Engineer: What surface does the binder cover on this target, an NB-ARC domain-containing protein from Solanum?

Analyst: A mostly helical patch of aromatic and aliphatic side chains, with charged residues on it and on the adjoining loops. The structures are computed, and every effect comes from comparing predicted interfaces, so nothing here is measured.

Engineer: The target sequence is: MVSAMERLAKEMVDKCGGLPLAVVVLSGLLSHKRGLEEWQKVKDHLWQYIKDDSIEVSCILSLSYNNLSTALKQCFLYFGIFPEDHVVRVDHILWLWMAEGFIPTGIEIMEDVAEGFLNELIRRSRIQVVRTFWEKVGKCRIHDLLRDLAVQKKHWRCCTWRCVLTICL

The starting design, a 68-residue helical minibinder, is: MRVIRRILRRFKRSGNEELARELFELIKKKAGSNRQAIYRIIAAVYFLADQKGISVEEAALRVIKRLR

Predicted structure:
């Protein structure tokens, strides 16, 4: 059924309205689906939100977000605390996630788990690589439309790093 | 905790052993063994460094002064 899946992908991409972010996020979402039935369900969902012969980009972004685990959702939403176009150092974001308590504790080292979460968000095209150092991601950012989604879903009123400087200590 | 060792090792490498000692004592006094409180102090250092465009060492000095 490779040709059937190729046809479904083409139909969905054709409806992305020429928006590169929509195509990239949709591709990331589909890469986690294992077969024709799952791809058909994605298409059926997206087709409910066609406006002016293209899928509303917010629907694609929301569907991709809904497919994240709870921990990955928290890590993604946290990027909403940064201003538009802000470039974040990877070690800084990993430590902020650990400070907020988003990274599950267990037998694995928390820093390695956090790095894995960042790599997963990059693989799903939720976070963009800005710079690499020695084949590791060194700096990253969030696309403005994805940032808007994150802010819409969660208002970060009191972040750990802001609280430590003003209130929590 | 790996994050505490990493920041303290950084300070020793940069010739800031007294700073490393002061930060460790602050953490012990303010957070004890509470892991989330420890991460909050370390995050404050890195956030301040990032926000002000200063070194982690200078940010740590400011956090220590603020919280002592």
């Amino acid at each position: 059924m490779v040709s059937a899946m190729e046809r479904l992908a083409k139909e969905m991409v054709d409806k992305c309205g020429g928006l590169p972010l929509a195509v990239v996020v949709l591709s990331g979402l589909l890469s986690h689906k294992r077969g024709l039935e799952e791809w058909q369900k994605v298409k059926d969902h997206l087709w409910q939100y066609i406006k002016d012969d293209s899928i509303e980009v917010s629907c694609i972004l929301s569907l991709s977000y809904n497919n994240l685990s709870t921990a990955l959702k928290q890590c993604f939403l946290y990027f909403g605390i940064f201003p538009e176009d802000h470039v974040v150092r990877v070690d800084h974001i990993l430590w902020l996630w650990m400070a907020e308590g988003f990274i599950p504790t267990g037998i694995e080292i928390m820093e390695d788990v956090a790095e894995g979460f960042l790599n997963e968000l990059i693989r799903r095209s939720r976070i963009q690589v800005v710079r690499t150092f020695w084949e590791k991601v060194g700096k990253c950012r969030i696309h403005d439309l994805l940032r808007d989604l994150a802010v819409q879903k969660k208002h970060w009123r009191c972040c750990t790093w802001r609280c430590v400087l003003t209130i929590c200590l | 905790m790996r994050v505490i060792r990493r920041i303290l090792r950084r300070f020793k490498r940069s010739g800031n052993e007294e700073l490393a000692r002061e930060l460790f004592e602050l953490i012990k006094k303010k957070a004890g063994s509470n892991r989330q409180a420890i991460y909050r102090i370390i995050a404050a250092v890195y956030f301040l460094a990032d926000q002000k465009g200063i070194s982690v060492e200078e940010a740590a000095l400011r956090v220590i002064k603020r919280l002592r």

That is our first template, the design to beat until a variant surpasses it. What does the binder replacement A44->E do?

Analyst: It is predicted to impair binding. A44, on helix 3, rests against the target's V164, and with glutamate the model finds no reliable binding mode. A larger, charged group probably fits poorly against that nonpolar side chain.

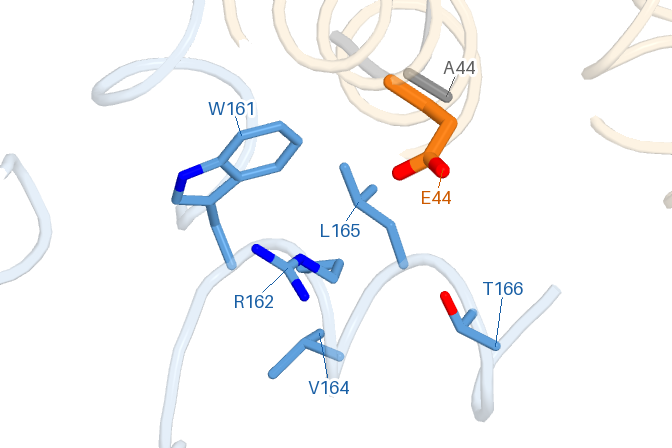
A44->E near target W161, V164 and L165, with the old side chain gray, the new one orange and target residues blue. Each close-up shows one of several predicted models, with close polar atoms joined by dashes; only those that persist from model to model count as bonds in the text.

Engineer: And R40->Q, on the same helix?

Analyst: That is predicted to be neutral. The arginine lies against target T160. The glutamine's placement is uncertain, but the positive charge seems dispensable in this template.

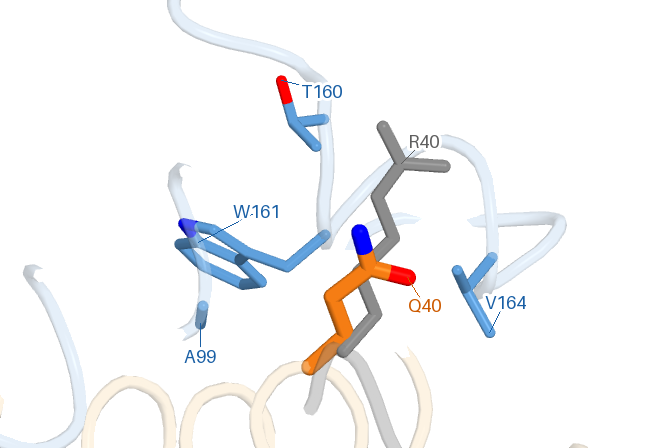
R40->Q with target A99, T160, W161 and V164.

Engineer: What about L67->R, on helix 4?

Analyst: Predicted binding stays about the same. The leucine only grazes target V164, so there is probably little to lose. Where the arginine would sit is unresolved.

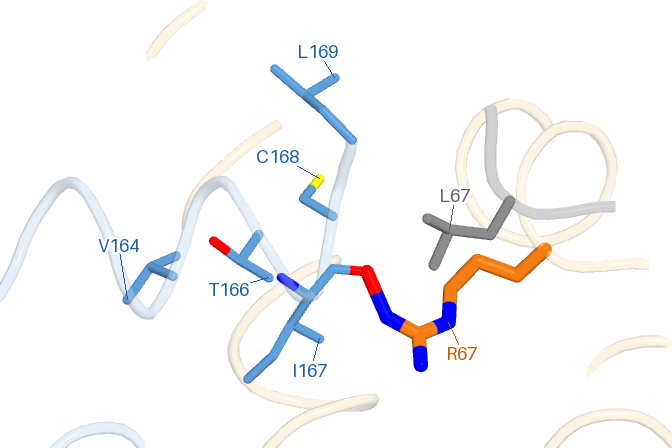
L67->R with target V164 and T166 through L169.

Engineer: How does Q36->M fare?

Analyst: The variant is less likely to bind, by the model. Q36, on helix 3, brushes target A99, E100 and G101. Methionine gives up an amide that could hydrogen-bond there, but with no dependable structure that explanation is tentative.

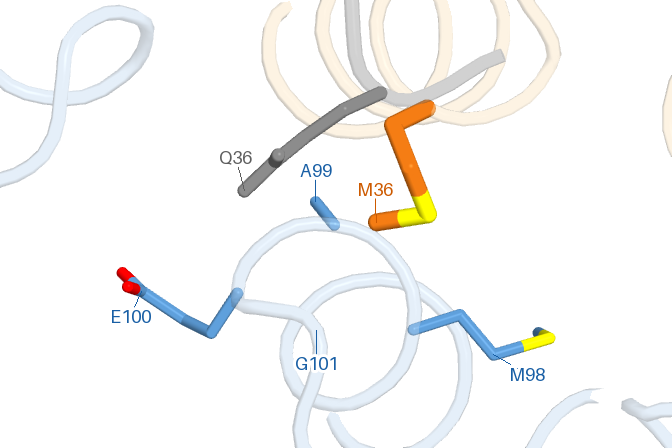
Q36->M beside target M98 through G101.

Engineer: What happens with I41->F?

Analyst: It is predicted to be deleterious. I41 is on helix 3 but makes no consistent target contact, and the variant cannot be placed reliably. The contacts offer no explanation, though a bulky ring might disturb the binder's own packing.

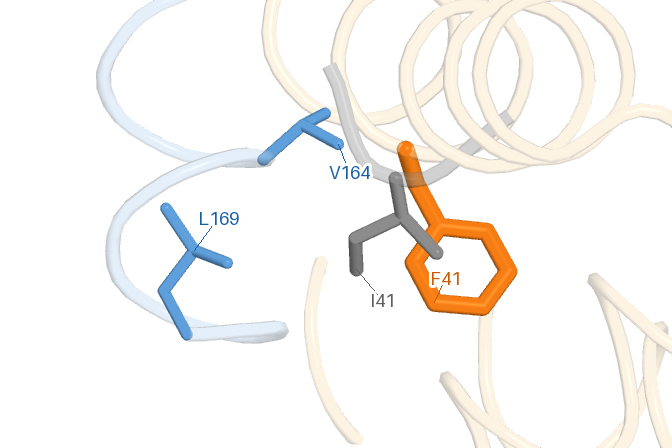
I41->F with target V164 and L169.

Engineer: And V63->A?

Analyst: This is predicted to impair binding. V63, on helix 4, also lacks a lasting target contact, and the variant's position is uncertain. Trimming the valine may leave a gap within the binder.

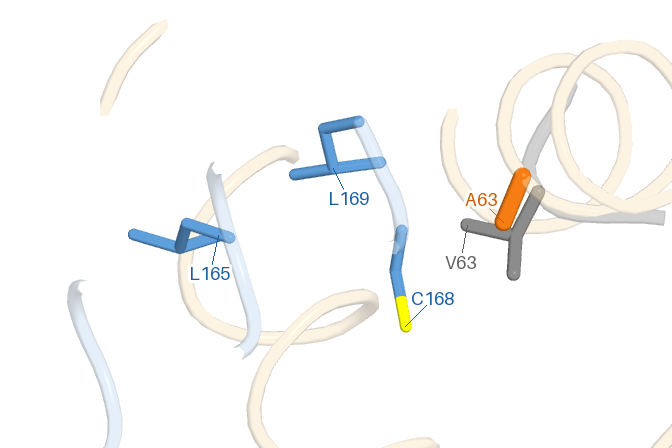
V63->A with target L165, C168 and L169.

Engineer: What about Y39->S + I41->V?

Analyst: Together they are predicted to be deleterious. Y39, on helix 3, covers target M98, A99 and M110, which a small serine could hardly do. However, no trustworthy complex emerges, and the valine's share cannot be separated.

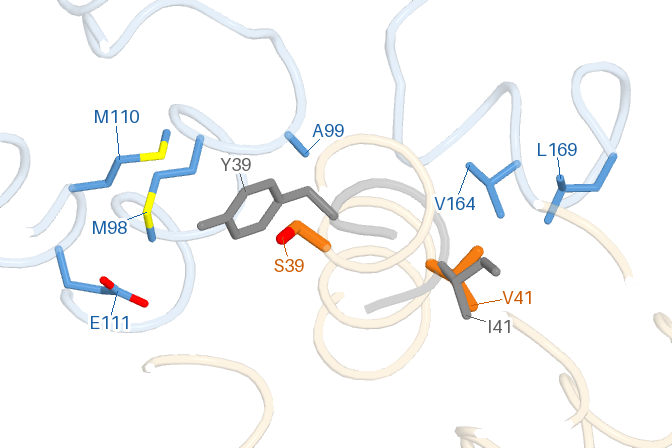
Y39->S + I41->V laid onto the earlier design's pose, with target M98, A99, M110, E111, V164 and L169.

Engineer: What does A43->V do?

Analyst: It is predicted to improve binding greatly. The alanine, in the middle of helix 3, scarcely reaches target L96 and A99, whereas valine nestles against both, and against W95 and W161. Its extra methyl groups apparently fill a hydrophobic hollow. Binder R40 also gains packing on target A99, while R2, R6 and Y46 each give up some contact. This becomes the template.

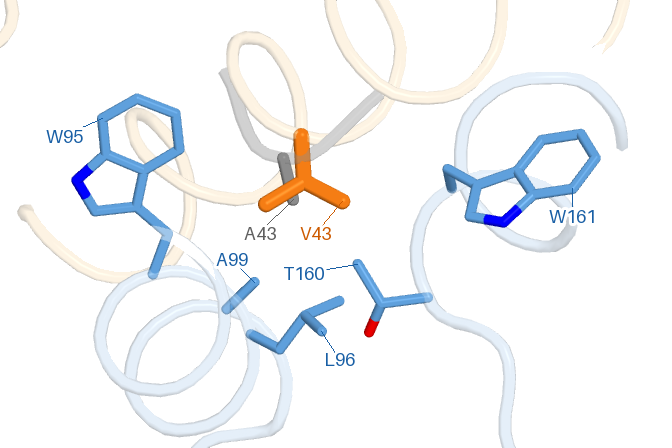
A43->V among target W95, L96, A99, T160 and W161.

Engineer: And R35->K + R40->M?

Analyst: The pair is predicted to impair binding. Both sit on helix 3. K35 keeps the arginine's contact with target M110 but loses its salt bridge to E111. M40 keeps target V164 but loses A99 and T160, including a hydrogen bond to the A99 backbone. Either replacement could be responsible.

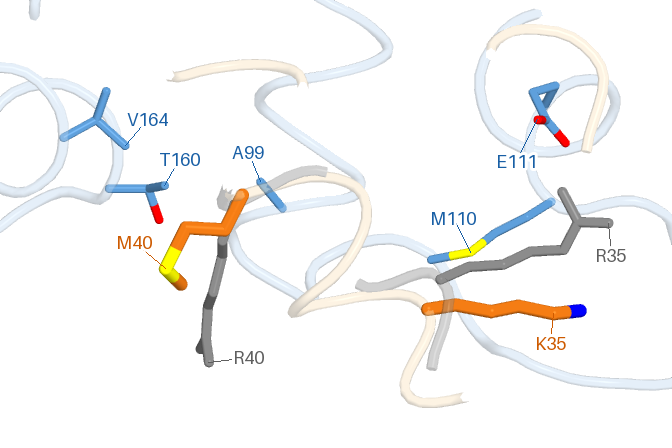
R35->K + R40->M with target A99, M110, E111, T160 and V164.

Engineer: How about R40->K + V43->P?

Analyst: By the model, that variant is far less likely to bind, and it has no reliable placement. The template's R40 bonds to the backbone of target A99, and V43 fills the hollow beside it. Proline cannot donate a helical hydrogen bond and may distort helix 3, making it the likelier cause, though the pair doesn't isolate it.

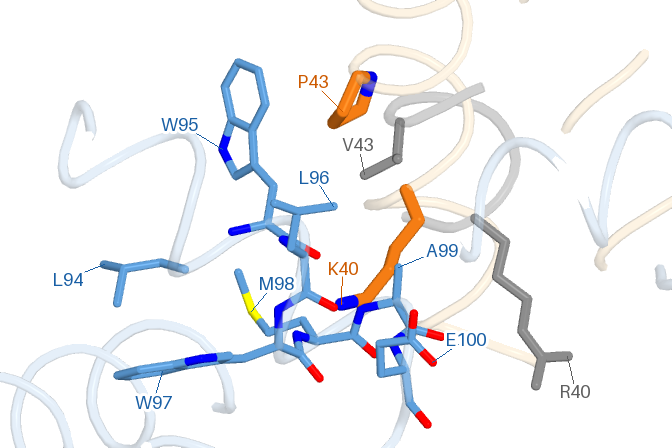
R40->K + V43->P laid onto the earlier design's pose, with target L94 through E100.

Engineer: What comes of F47->M?

Analyst: It is predicted to be beneficial. Phenylalanine here on helix 3 touches target H92, L96 and W161, and methionine retains L96 and W161. Binder L48 now meets target L165, and binder R66 lies against target C168 and hydrogen-bonds to its backbone. A flexible side chain may let the surfaces settle closer than a rigid ring does. M47 joins the template.

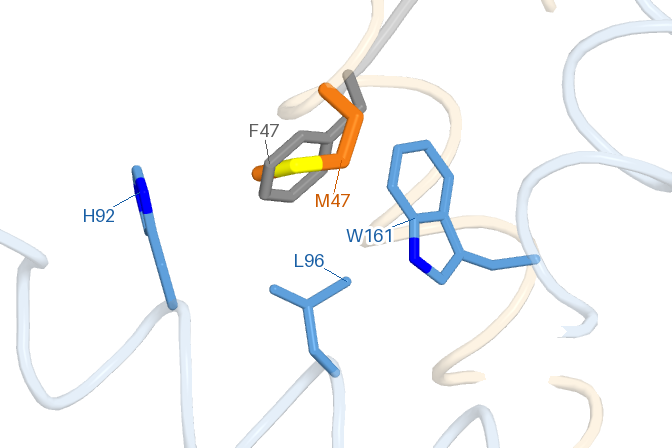
F47->M with target H92, L96 and W161.

Engineer: And E17->P, on helix 2?

Analyst: That makes binding less likely, by the model. Neither residue has a consistent target contact. Elsewhere binder L48 leaves target L169, while V43, M47 and Q51 gain contacts, so the interface gives no clear reason. Proline may strain the binder's backbone.

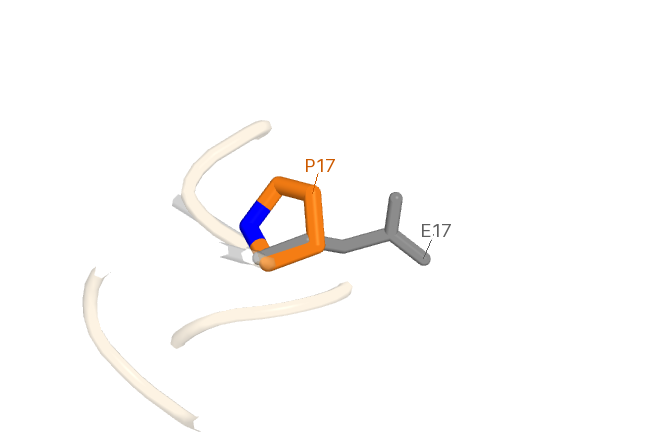
E17->P with the old binder laid onto the new pose and no target residue close enough to draw.

Engineer: What about Y46->N?

Analyst: It is predicted to impair binding severely. The tyrosine, on helix 3, spans target H92 and W95, while asparagine reaches only W95. The binder shifts, and its R6 and R35 lose salt bridges to target D91 and E111, although its D50 gains one to target R89. The broad ring probably helps seat the helix.

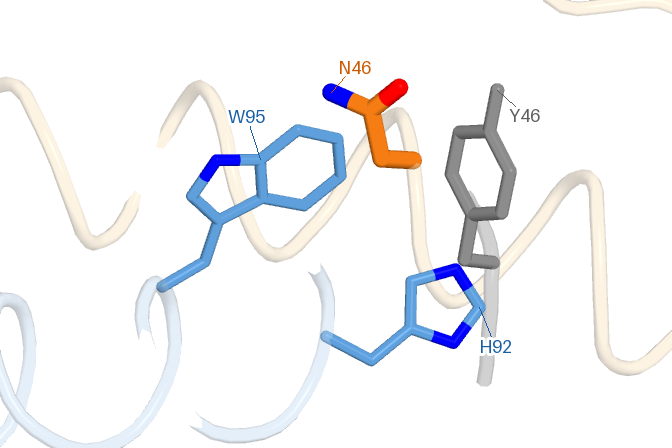
Y46->N with target H92 and W95.

Engineer: How does Y39->F fare?

Analyst: It is predicted to be strongly deleterious. Phenylalanine still covers target M98 and A99 and adds M110, but loses W95 and the hydrogen bond to E111. Binder V43 and M47 also lose some packing. Only a hydroxyl is removed, which suggests that this group helps hold the ring in position.

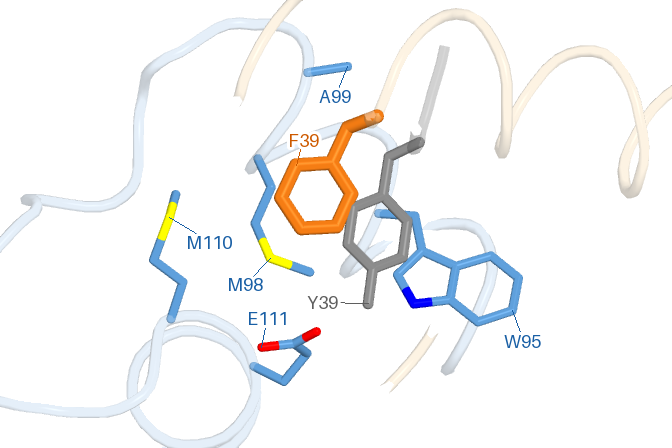
Y39->F with target W95, M98, A99, M110 and E111.

Engineer: And D50->N?

Analyst: The variant is much less likely to bind, by the model. D50, on helix 3, only skims target H92, and asparagine has no consistent contact, which hardly explains so large an effect. The negative charge may matter, since target R89 pairs with D50 in the Y46->N structure.

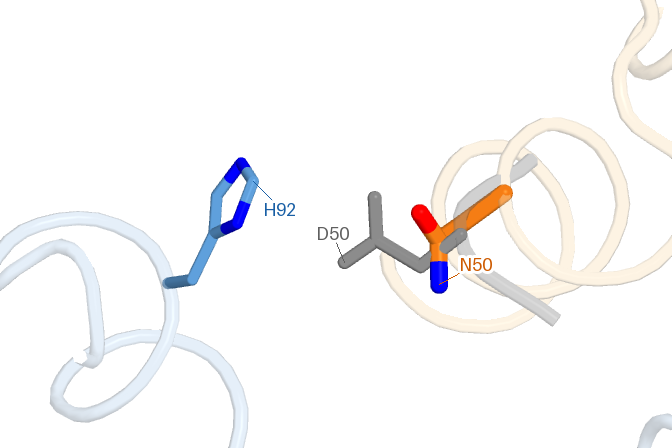
D50->N with target H92.

Engineer: What does V3->S + Y46->N give?

Analyst: It is predicted to impair binding greatly. On helix 1, serine trades valine's contact with target W95 for a hydrogen bond to E111, while N46 again loses target H92. Y46->N alone does similar harm, so the serine need not be at fault.

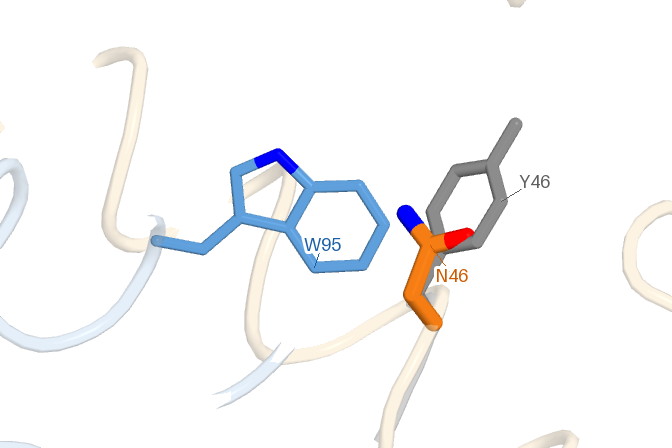
Y46->N beside target W95, with the old binder laid onto the new pose.

Engineer: And V3->S + R40->K?

Analyst: This pair is predicted to improve binding. S3 stays against target W95 and hydrogen-bonds to both W95 and E111, which valine's side chain cannot do. K40 still touches target A99 but loses the bond to its backbone. The salt bridges from binder R6 and R35 also go, so they appear dispensable. The serine's bonds are a plausible source of the gain, but neither replacement is seen alone. Both enter the template.

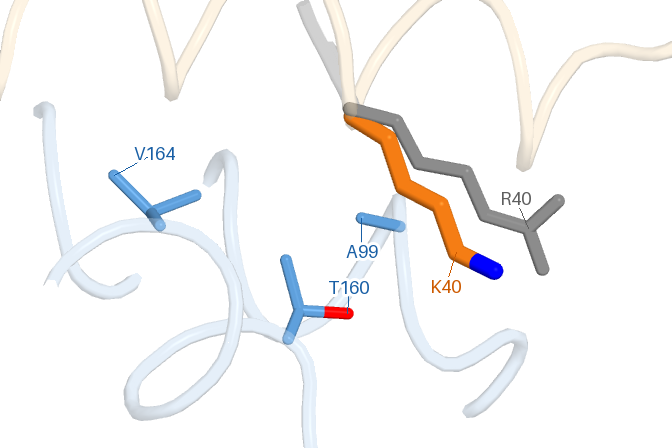
R40->K with target A99, T160 and V164.

Engineer: What about R6->N + Y46->N?

Analyst: They are predicted to be highly deleterious, and no dependable complex forms in the model. R6, on helix 1, has no consistent target contact in this template, while Y46 lies on target W95. The result fits the other variants lacking that ring and says little about R6.

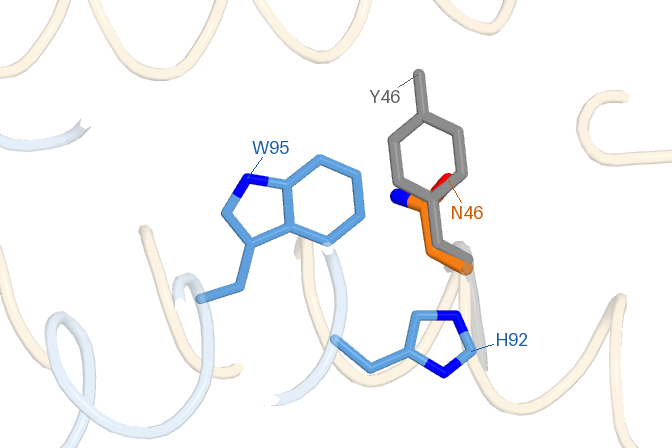
Y46->N with target H92 and W95.

Engineer: Which design comes out best overall?

Analyst: The one carrying V3->S + R40->K + A43->V + F47->M. By the model, it is far more likely to bind than the start, and its interface is confidently predicted.

Its sequence is: MRSIRRILRRFKRSGNEELARELFELIKKKAGSNRQAIYKIIVAVYMLADQKGISVEEAALRVIKRLR

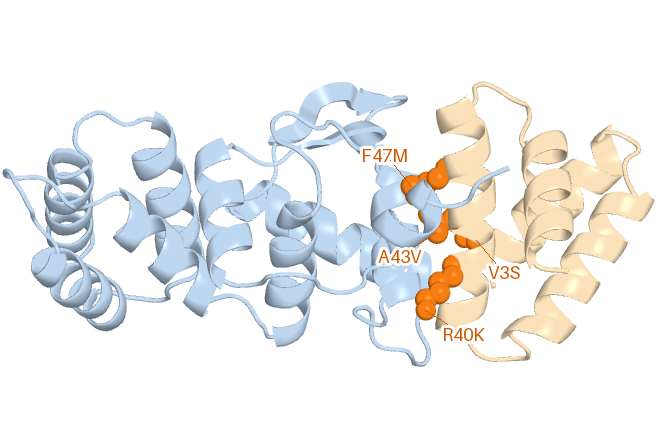
The whole final complex, with the target pale blue, the binder pale orange and side chains that differ from the start as orange spheres.

Engineer: So what does this target want from a binder?

Analyst: The predictions favor a helix laid across the target's hydrophobic patch. On the binder, that means valine at 43 against target W95 and L96, a small alanine at 44 against V164, and flexible methionine at 47 against H92, W161, V164 and L165. Tyrosines flank these, with Y46 covering target W95 and Y39 covering M98, A99 and M110 while bonding to E111.

Around that core, the predictions favor polar partners: binder Q36 for the backbone of target A99, an acidic residue at 50 for target R89 and, in combination with K40, serine at 3 for target W95 and E111. Binder positions 40 and 67 show some tolerance. The predictions argue against a glutamate at 44, shrinking either tyrosine, removing the Y39 hydroxyl or the D50 charge, putting proline in the helices, and resizing I41 or V63, even though those two make no consistent target contact.